Biochemist: The target is a nucleotide-binding universal stress protein of the UspA family, from Haladaptatus.

Target sequence: MTRRLLIAVDDSEPARKAVEHVLRLFPKDTIVALHVTDPLGESYGERDDSPEIFDWVRERADEHGATVETVTESGDTAETVVQFSDENDIDQLFVGSHGRSGVSRILLGSVAETLVRNSPVPVTVVR

Starting minibinder: MRREVVRDPDGNVLFEVDLDRLSPVVGKYPNIEVRPDPDDPDLVEVIYRDEDGNEVTTFLPKDR

This is the structural model for those sequences.
């Protein structure tokens, strides 16, 4: 029976490490890479519906013989990840410990903390 | 006795931990550490390094 694994991603090195970890260990499971856009970024008509990491993820998945779905959602990052996990029968969550420098690093630290405390499934943090 | 098992895609055991004893039972990785989470008594931390040297922590709820 294959599992459904979710990786919360952004354009950061820790997110890339988390993706590689999952692809190396679980290439035959169903893998979803989820990016959550910040609603504040939308205030100037800016959207990042297709972050740069998605192309990289698809290339790495091909090299590992894995199938990855890429998904973008908008909203509060931690709340959106938990809600997506419930709606999509996710068995385990993965996240990098260091996001983009500055605000992203702080949010990913807060996001990981919130996910660990609120997730009904195991959470794996890759550093 | 409660145990959590992580397997690779071929079904080999990557690690198995005993949630009652808070100890590794078997594992692919050396030096797997199992401990209670210092901030949440309902969580167990499983700490190891993967093949690329990344530090990895899996947070497991005790009450499944």
């Amino acid at each position: 029976m294959t599992r459904r694994l979710l990786i919360a991603v952004d354009d950061s090195e820790p997110a890339r490490k988390a993706v590689e970890h999952v692809l190396r260990l679980f290439p035959k499971d169903t893998i979803v890479a989820l990016h959550v856009t910040d609603p504040l970024g939308e205030s100037y008509g800016e959207r990042d519906d297709s972050p740069e990491i998605f192309d990289w993820v698809r290339e790495r998945a091909d090299e590992h013989g894995a199938t990855v779905e890429t998904v973008t959602e908008s909203g509060d990052t931690a709340e959106t990840v938990v809600q997506f996990s419930d709606e999509n029968d996710i068995d385990q969550l993965f996240v990098g410990s260091h996001g983009r420098s500055g605000v992203s690093r702080i949010l990913l630290g807060s996001v990981a903390e919130t996910l660990v405390r609120n997730s009904p499934v195991p959470v794996t943090v890759v550093r | 006795m409660r145990r959590e098992v992580v397997r690779d895609p071929d079904g080999n055991v990557l690690f198995e931990v005993d949630l009652d004893r808070l100890s590794p039972v078997v594992g692919k990785y050396p030096n797997i550490e199992v401990r209670p989470d210092p901030d949440d008594p309902d969580l167990v931390e499983v700490i190891y390094r993967d093949e690329d040297g990344n530090e990895v922590t899996t947070f497991l709820p005790k009450d499944r």

Structural biologist: Every structure and outcome we discuss is computed, not measured.

Biochemist: The first step is Pro9→Ser, in a binder loop where the proline rests against the target's Phe26, Pro27 and Lys28. What happens?

Structural biologist: The swap is predicted to be beneficial, and this becomes the template, our best design so far. Ser9 keeps those contacts and hydrogen-bonds to the target's Asp29 and the backbone of its Leu25, Phe26 and Lys28. Serine offers a backbone NH and a hydroxyl, both missing from proline, which probably explains the gain.

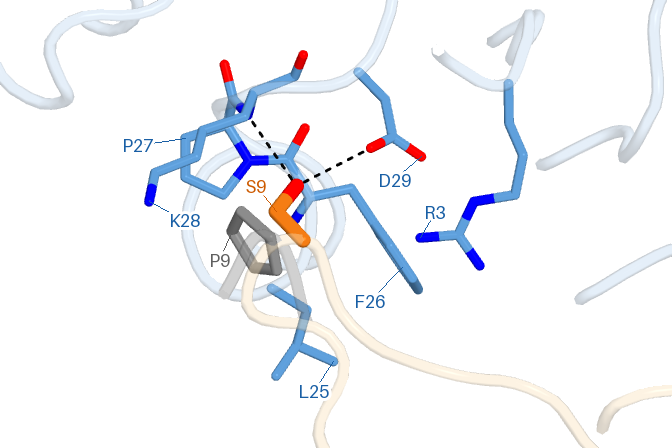
Pro9→Ser beside target Leu25 through Asp29, with the old side chain gray, the new one orange and target residues blue. Only one of the repeated predictions is pictured each time, with dashes for its possible hydrogen bonds; a bond that most other predictions lack is treated as absent in the text.

Biochemist: Next come Asp10→Asn, Asp39→Phe and Asp52→Asn. Asp10 and Asp52 form salt bridges with the target's Lys28 and Arg24, while Asp39 grazes its Arg117.

Structural biologist: Together they are predicted to be deleterious. Asn10 loses contact, Asn52 makes an uncharged hydrogen bond to target Arg24, and Phe39 lies against target Arg105. The binder also repositions. Losing the salt bridges is a plausible cause, though the swaps can't be separated.

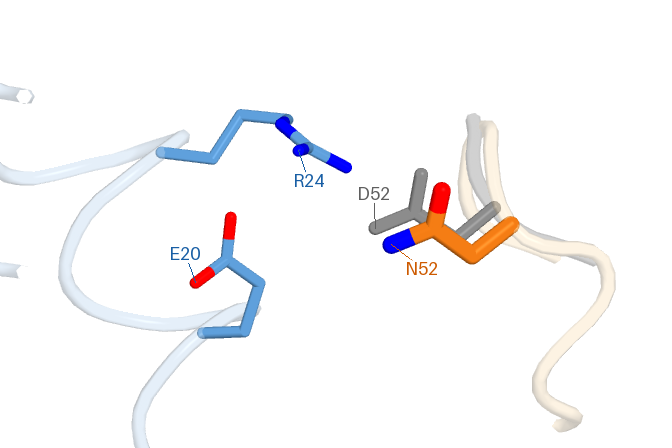
Asp52→Asn with target Glu20 and Arg24.

Biochemist: What about Pro61→Glu? That proline sits against the target's Pro122.

Structural biologist: It is predicted to be neutral, so the template stays. Glu61 makes no lasting contact, suggesting that the proline's contribution is small.

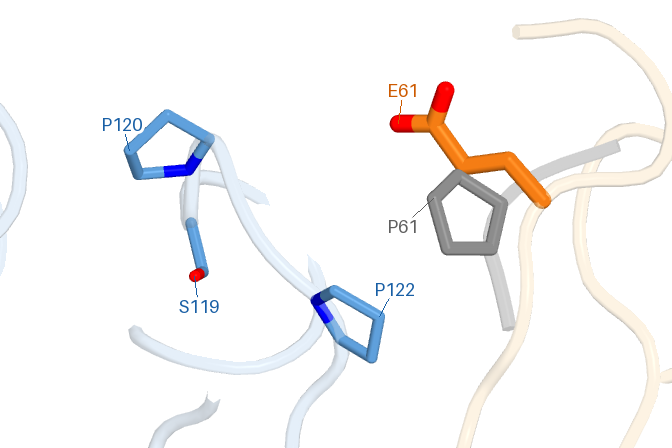
Pro61→Glu with target Ser119, Pro120 and Pro122.

Biochemist: And Val6→Pro, in the binder's first strand? The valine only brushes target Gln92.

Structural biologist: That one is predicted to be deleterious. Pro6 is out of contact, the binder settles differently, and its residues 7 to 9 lose backbone hydrogen bonds to target Arg3 and Leu25. Proline probably distorts the strand leading into that loop.

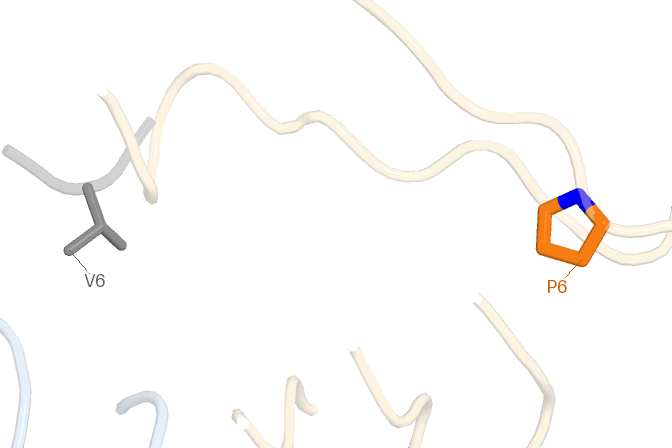
Val6→Pro with the two binders superposed and no target residue near enough to show.

Biochemist: Now Val26→Asp, Pro38→Asp and Tyr48→Ser. Val26 has no regular target contact, Pro38 skims target Arg105, and Tyr48 both leans on and hydrogen-bonds to target His21.

Structural biologist: The combination is predicted to be deleterious. None of the new residues engages the target. Serine looks too short to replace tyrosine at His21, although either aspartate could contribute to the loss.

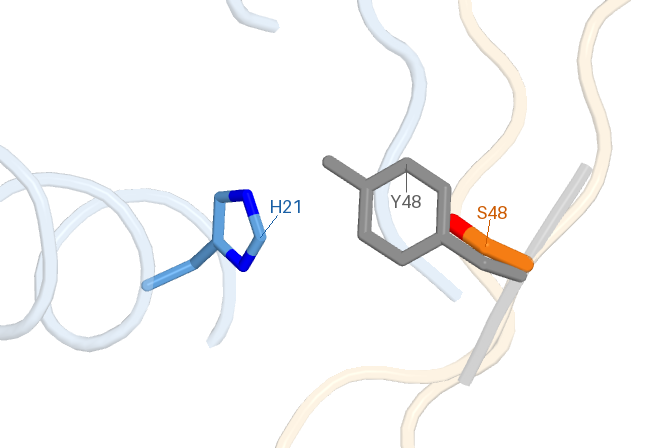
Tyr48→Ser with target His21.

Biochemist: Suppose we exchange hydrophobic residues: Leu14→Met, Val56→Leu and Phe59→Ile. Leu14 touches target Leu25, and Val56 touches target His21 and Val126. Phe59 covers target Val116 and Val125 while pairing with the backbone of Val123.

Structural biologist: This is predicted to be strongly deleterious. No reliable binding arrangement emerges, so I can't describe new contacts. Shape may matter at these sites as well as hydrophobicity, but no single swap can be blamed.

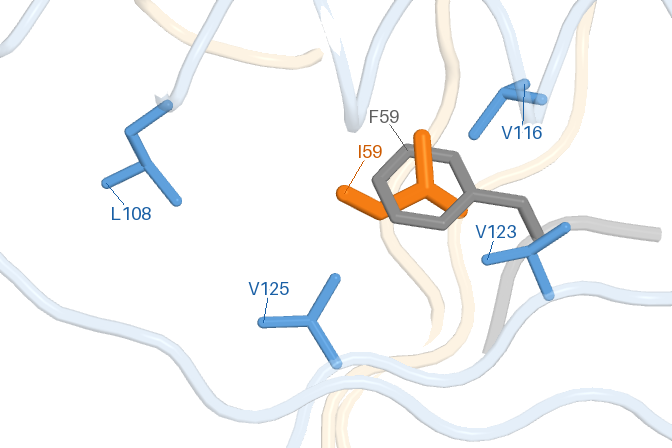
Phe59→Ile with target Leu108, Val116, Val123 and Val125.

Biochemist: Then Ser23→Glu, Glu33→Ile and Asp40→Asn, none of whose original residues consistently touches the target?

Structural biologist: The set is predicted to be beneficial, and all three enter the template. Asn40 just reaches target Val116 and Arg117, while Glu23 and Ile33 stay clear. The contacts don't explain the gain.

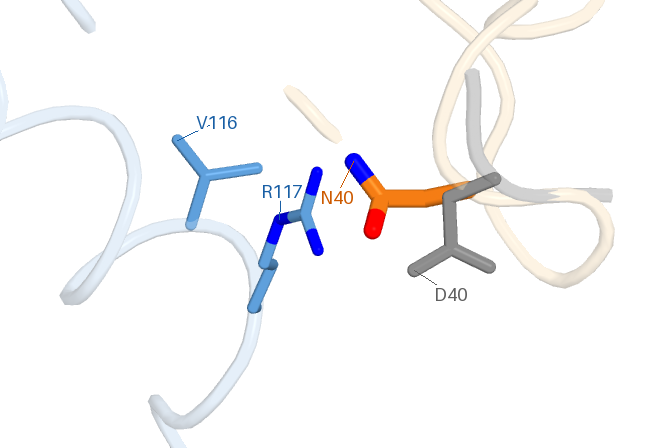
Asp40→Asn with target Val116 and Arg117.

Biochemist: How does Leu22→Pro fare? The leucine is in the binder's third strand, off the interface.

Structural biologist: The effect is predicted to be deleterious. Pro22 is also off the interface, but binder Asp8 loses its backbone hydrogen bond to target Arg3, and some nonpolar contacts appear elsewhere. I suspect proline disturbs the binder's own sheet.

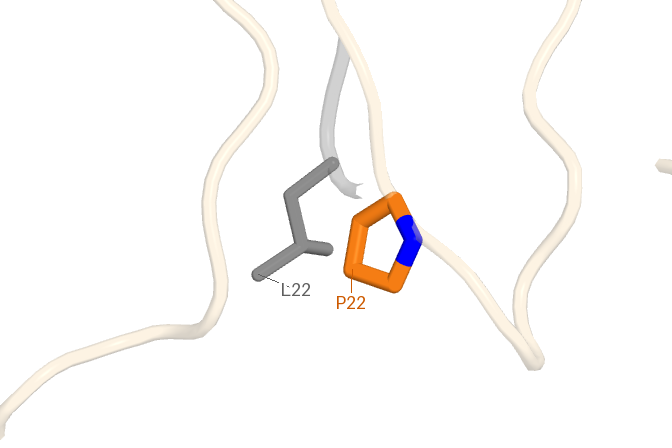
Leu22→Pro, with no target residue close enough to draw.

Biochemist: And Asn31→Glu, at a loop position with no persistent target contact?

Structural biologist: It is predicted to be neutral and isn't kept. Glu31 finds no partner on the target either, so the added charge apparently matters little.

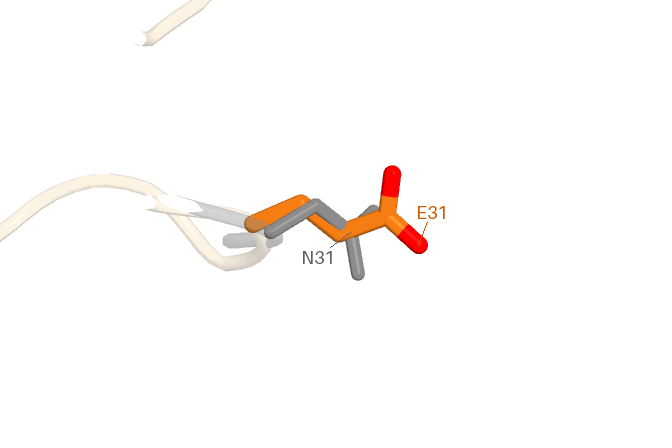
Asn31→Glu, with no target residue in drawing range.

Biochemist: Take Leu43→Thr, Asp50→Leu and Asp52→Tyr. Leu43 rests on target Val116, Asp50 hydrogen-bonds to target His21, and Asp52 pairs with target Arg24.

Structural biologist: That step is predicted to be strongly deleterious. Thr43 hardly reaches Val116. Leu50 and Tyr52 still touch His21 and Arg24, but the hydrogen bond and salt bridge are gone, as is binder Tyr48's bond to His21. This patch seems to need polar partners, though the smaller residue at 43 may share the blame.

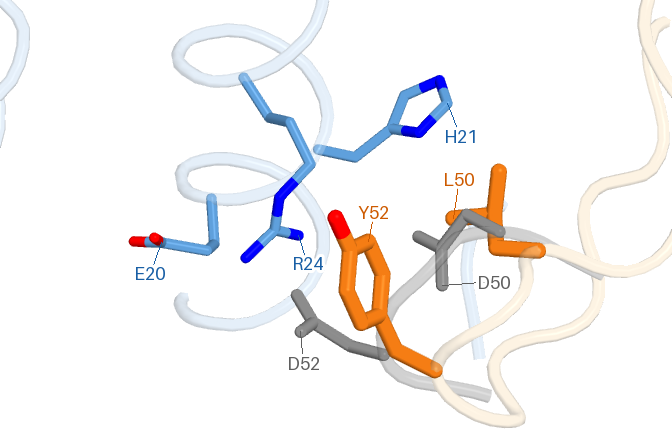
Asp52→Tyr and Asp50→Leu with target Glu20, His21 and Arg24.

Biochemist: Back at position 6, where valine grazes target Gln92, what does Val6→Gln do?

Structural biologist: This swap is predicted to be neutral, leaving valine in the template. Gln6 hydrogen-bonds to Gln92, while binder Glu55 loses a salt bridge to target Arg127, so the effects may cancel. Glutamine's tolerance fits the idea that proline's problem lies in the backbone.

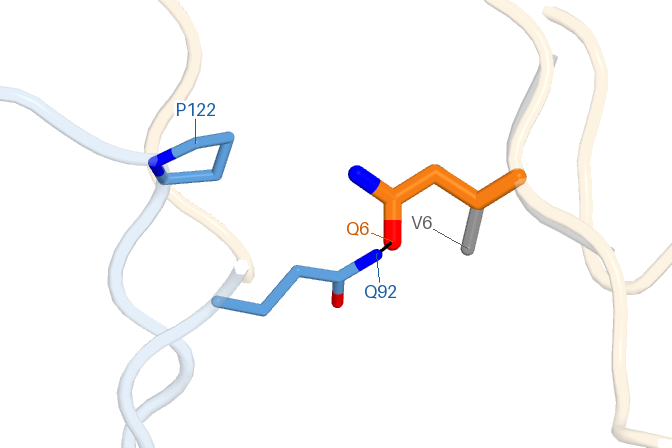
Val6→Gln with target Gln92 and Pro122.

Biochemist: Now Ser9→Tyr, Leu14→Tyr and Asp39→Tyr. Ser9 hydrogen-bonds along the target's 25 to 29 stretch, Leu14 touches its Leu25, and Asp39 currently forms a salt bridge with its Arg105.

Structural biologist: The tyrosines are predicted to be strongly deleterious. Tyr9 and Tyr14 lose the target, and Tyr39 lies against Arg105. The binder moves, giving up its backbone bonds to target Arg3 and its salt bridge to target Lys28. A large ring may not fit where serine does, but this step doesn't isolate that.

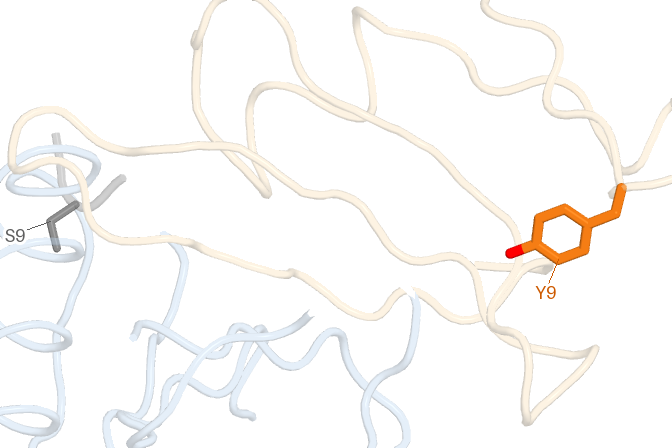
Ser9→Tyr with the two binders overlaid and no target residue near enough to show.

Biochemist: What of Asp10→Pro, Lys28→Glu and Glu45→Asn? Asp10 pairs with the target's Lys28, the binder's own Lys28 rests on target Leu25, and Glu45 has no regular contact.

Structural biologist: These are predicted to be strongly deleterious as a group. Pro10 merely brushes target Leu25, Glu28 and Asn45 make no lasting contact, and binder Tyr48 loses its hydrogen bond to target His21. Proline removes a charge and constrains the loop beside Ser9, which may account for part of the loss.

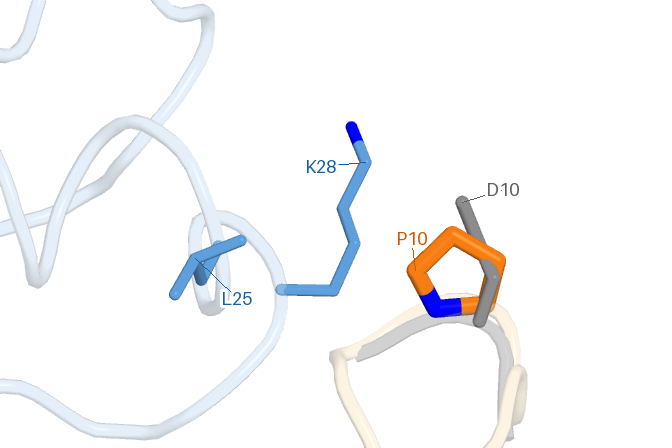
Asp10→Pro with target Leu25 and Lys28.

Biochemist: Next are Val26→Ala, Lys28→Met and Asp37→Ser. Binder Val26 is out of contact, binder Lys28 lies against target Leu25, and Asp37 skims target Val116.

Structural biologist: This trio is predicted to be beneficial and joins the template. Met28 touches Leu25 only lightly, and Ala26 and Ser37 don't engage the target. With no contacts gained and some lost elsewhere, the interface offers no clear explanation.

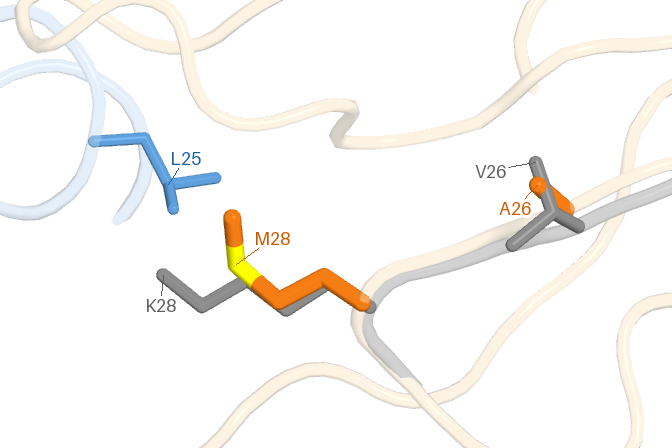
Lys28→Met and Val26→Ala with target Leu25.

Biochemist: Consider Asp8→Arg, Asp10→Glu and Asn54→Val. Asp8 makes a backbone hydrogen bond with target Arg3 and touches target Leu25. Asp10 pairs with target Lys28, and Asn54 contacts target Lys17 and Val126.

Structural biologist: The result is predicted to be deleterious. Arg8 keeps only Leu25, Val54 keeps only Lys17, and Glu10 gives up the salt bridge, just grazing target Met1. Binder Asp50 also trades its bond with target His21 for target Arg24. Arginine may be unwelcome near Arg3, and charge alone may not suffice at position 10, but the effects are entangled.

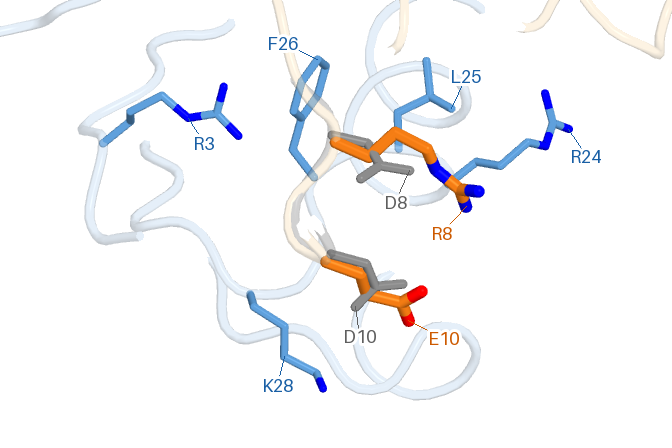
Asp8→Arg and Asp10→Glu with target Arg3, Arg24, Leu25, Phe26 and Lys28.

Biochemist: What about Phe59→Ser alone? The ring covers target Val116 and Val125, and the backbone pairs with target Val123.

Structural biologist: On its own it is predicted to be strongly deleterious, and the complex can no longer be modelled with confidence. A small polar side chain presumably leaves those valines uncovered. The earlier result with isoleucine, although mixed with other swaps, also fits a need for a broad hydrophobic ring.

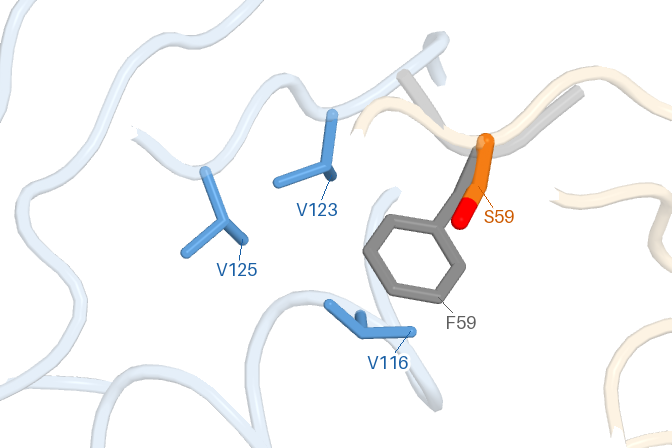
Phe59→Ser overlaid on the template's complex, with target Val116, Val123 and Val125.

Biochemist: And Ser9→Glu alone? Serine hydrogen-bonds to the backbone of target Leu25, Phe26 and Lys28.

Structural biologist: It is predicted to be strongly deleterious. Glu9 keeps the bond to Leu25 and touches target Pro27 and Lys28, but the other backbone bonds vanish. Binder Asp8 and Asp10 also lose their links to target Arg3 and Lys28. Considering proline and tyrosine too, this site appears to prefer a small hydrogen-bond donor.

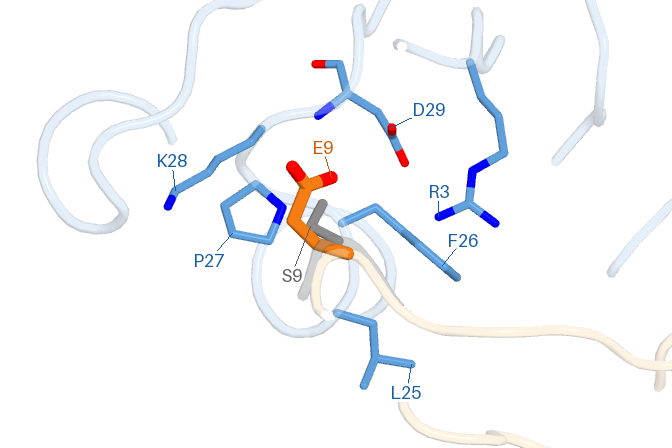
Ser9→Glu with target Arg3 and Leu25 through Asp29.

Biochemist: Which design comes out best overall?

Structural biologist: The template carrying Pro9→Ser, Ser23→Glu, Val26→Ala, Lys28→Met, Glu33→Ile, Asp37→Ser and Asp40→Asn. It is predicted to be far better than the start, with a confidently modelled interface.

Its sequence is: MRREVVRDSDGNVLFEVDLDRLEPVAGMYPNIIVRPSPDNPDLVEVIYRDEDGNEVTTFLPKDR

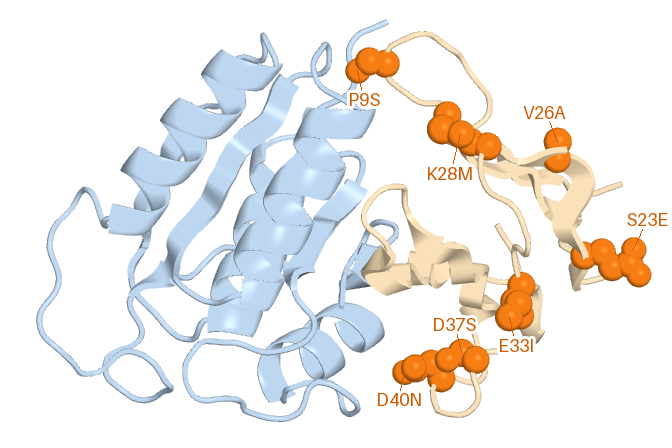
The whole final complex, with the target pale blue, the binder pale orange and side chains that differ from the start as orange spheres.

Biochemist: So what does this target want from a binder?

Structural biologist: The predictions favor a strand, binder residues 55 to 59, pairing backbone to backbone with the target's Val123, Val125 and Arg127. Hydrophobic side chains accompany it: Phe59 over target Val116 and Val125, Leu43 on Val116, and Val56 on His21 and Val126.

They also favor a loop at binder residues 7 to 10, with backbone bonds to target Arg3, a small serine against the target's 25 to 28 backbone, and Asp10 facing target Lys28. Binder Leu14 adds contact with target Leu25. Along the target's helix, Tyr48 and Asp50 supply hydrogen bonds to His21, and Glu51 and Asp52 supply charge for Arg24.

The evidence is clearest for Ser9 and Phe59, each changed alone, while the other preferences rest on grouped swaps or modelled contacts. The predictions argue against long or bulky residues at 9, a small polar one at 59, removing the acids that face target Arg24 and Lys28, and proline at strand positions 6 and 22.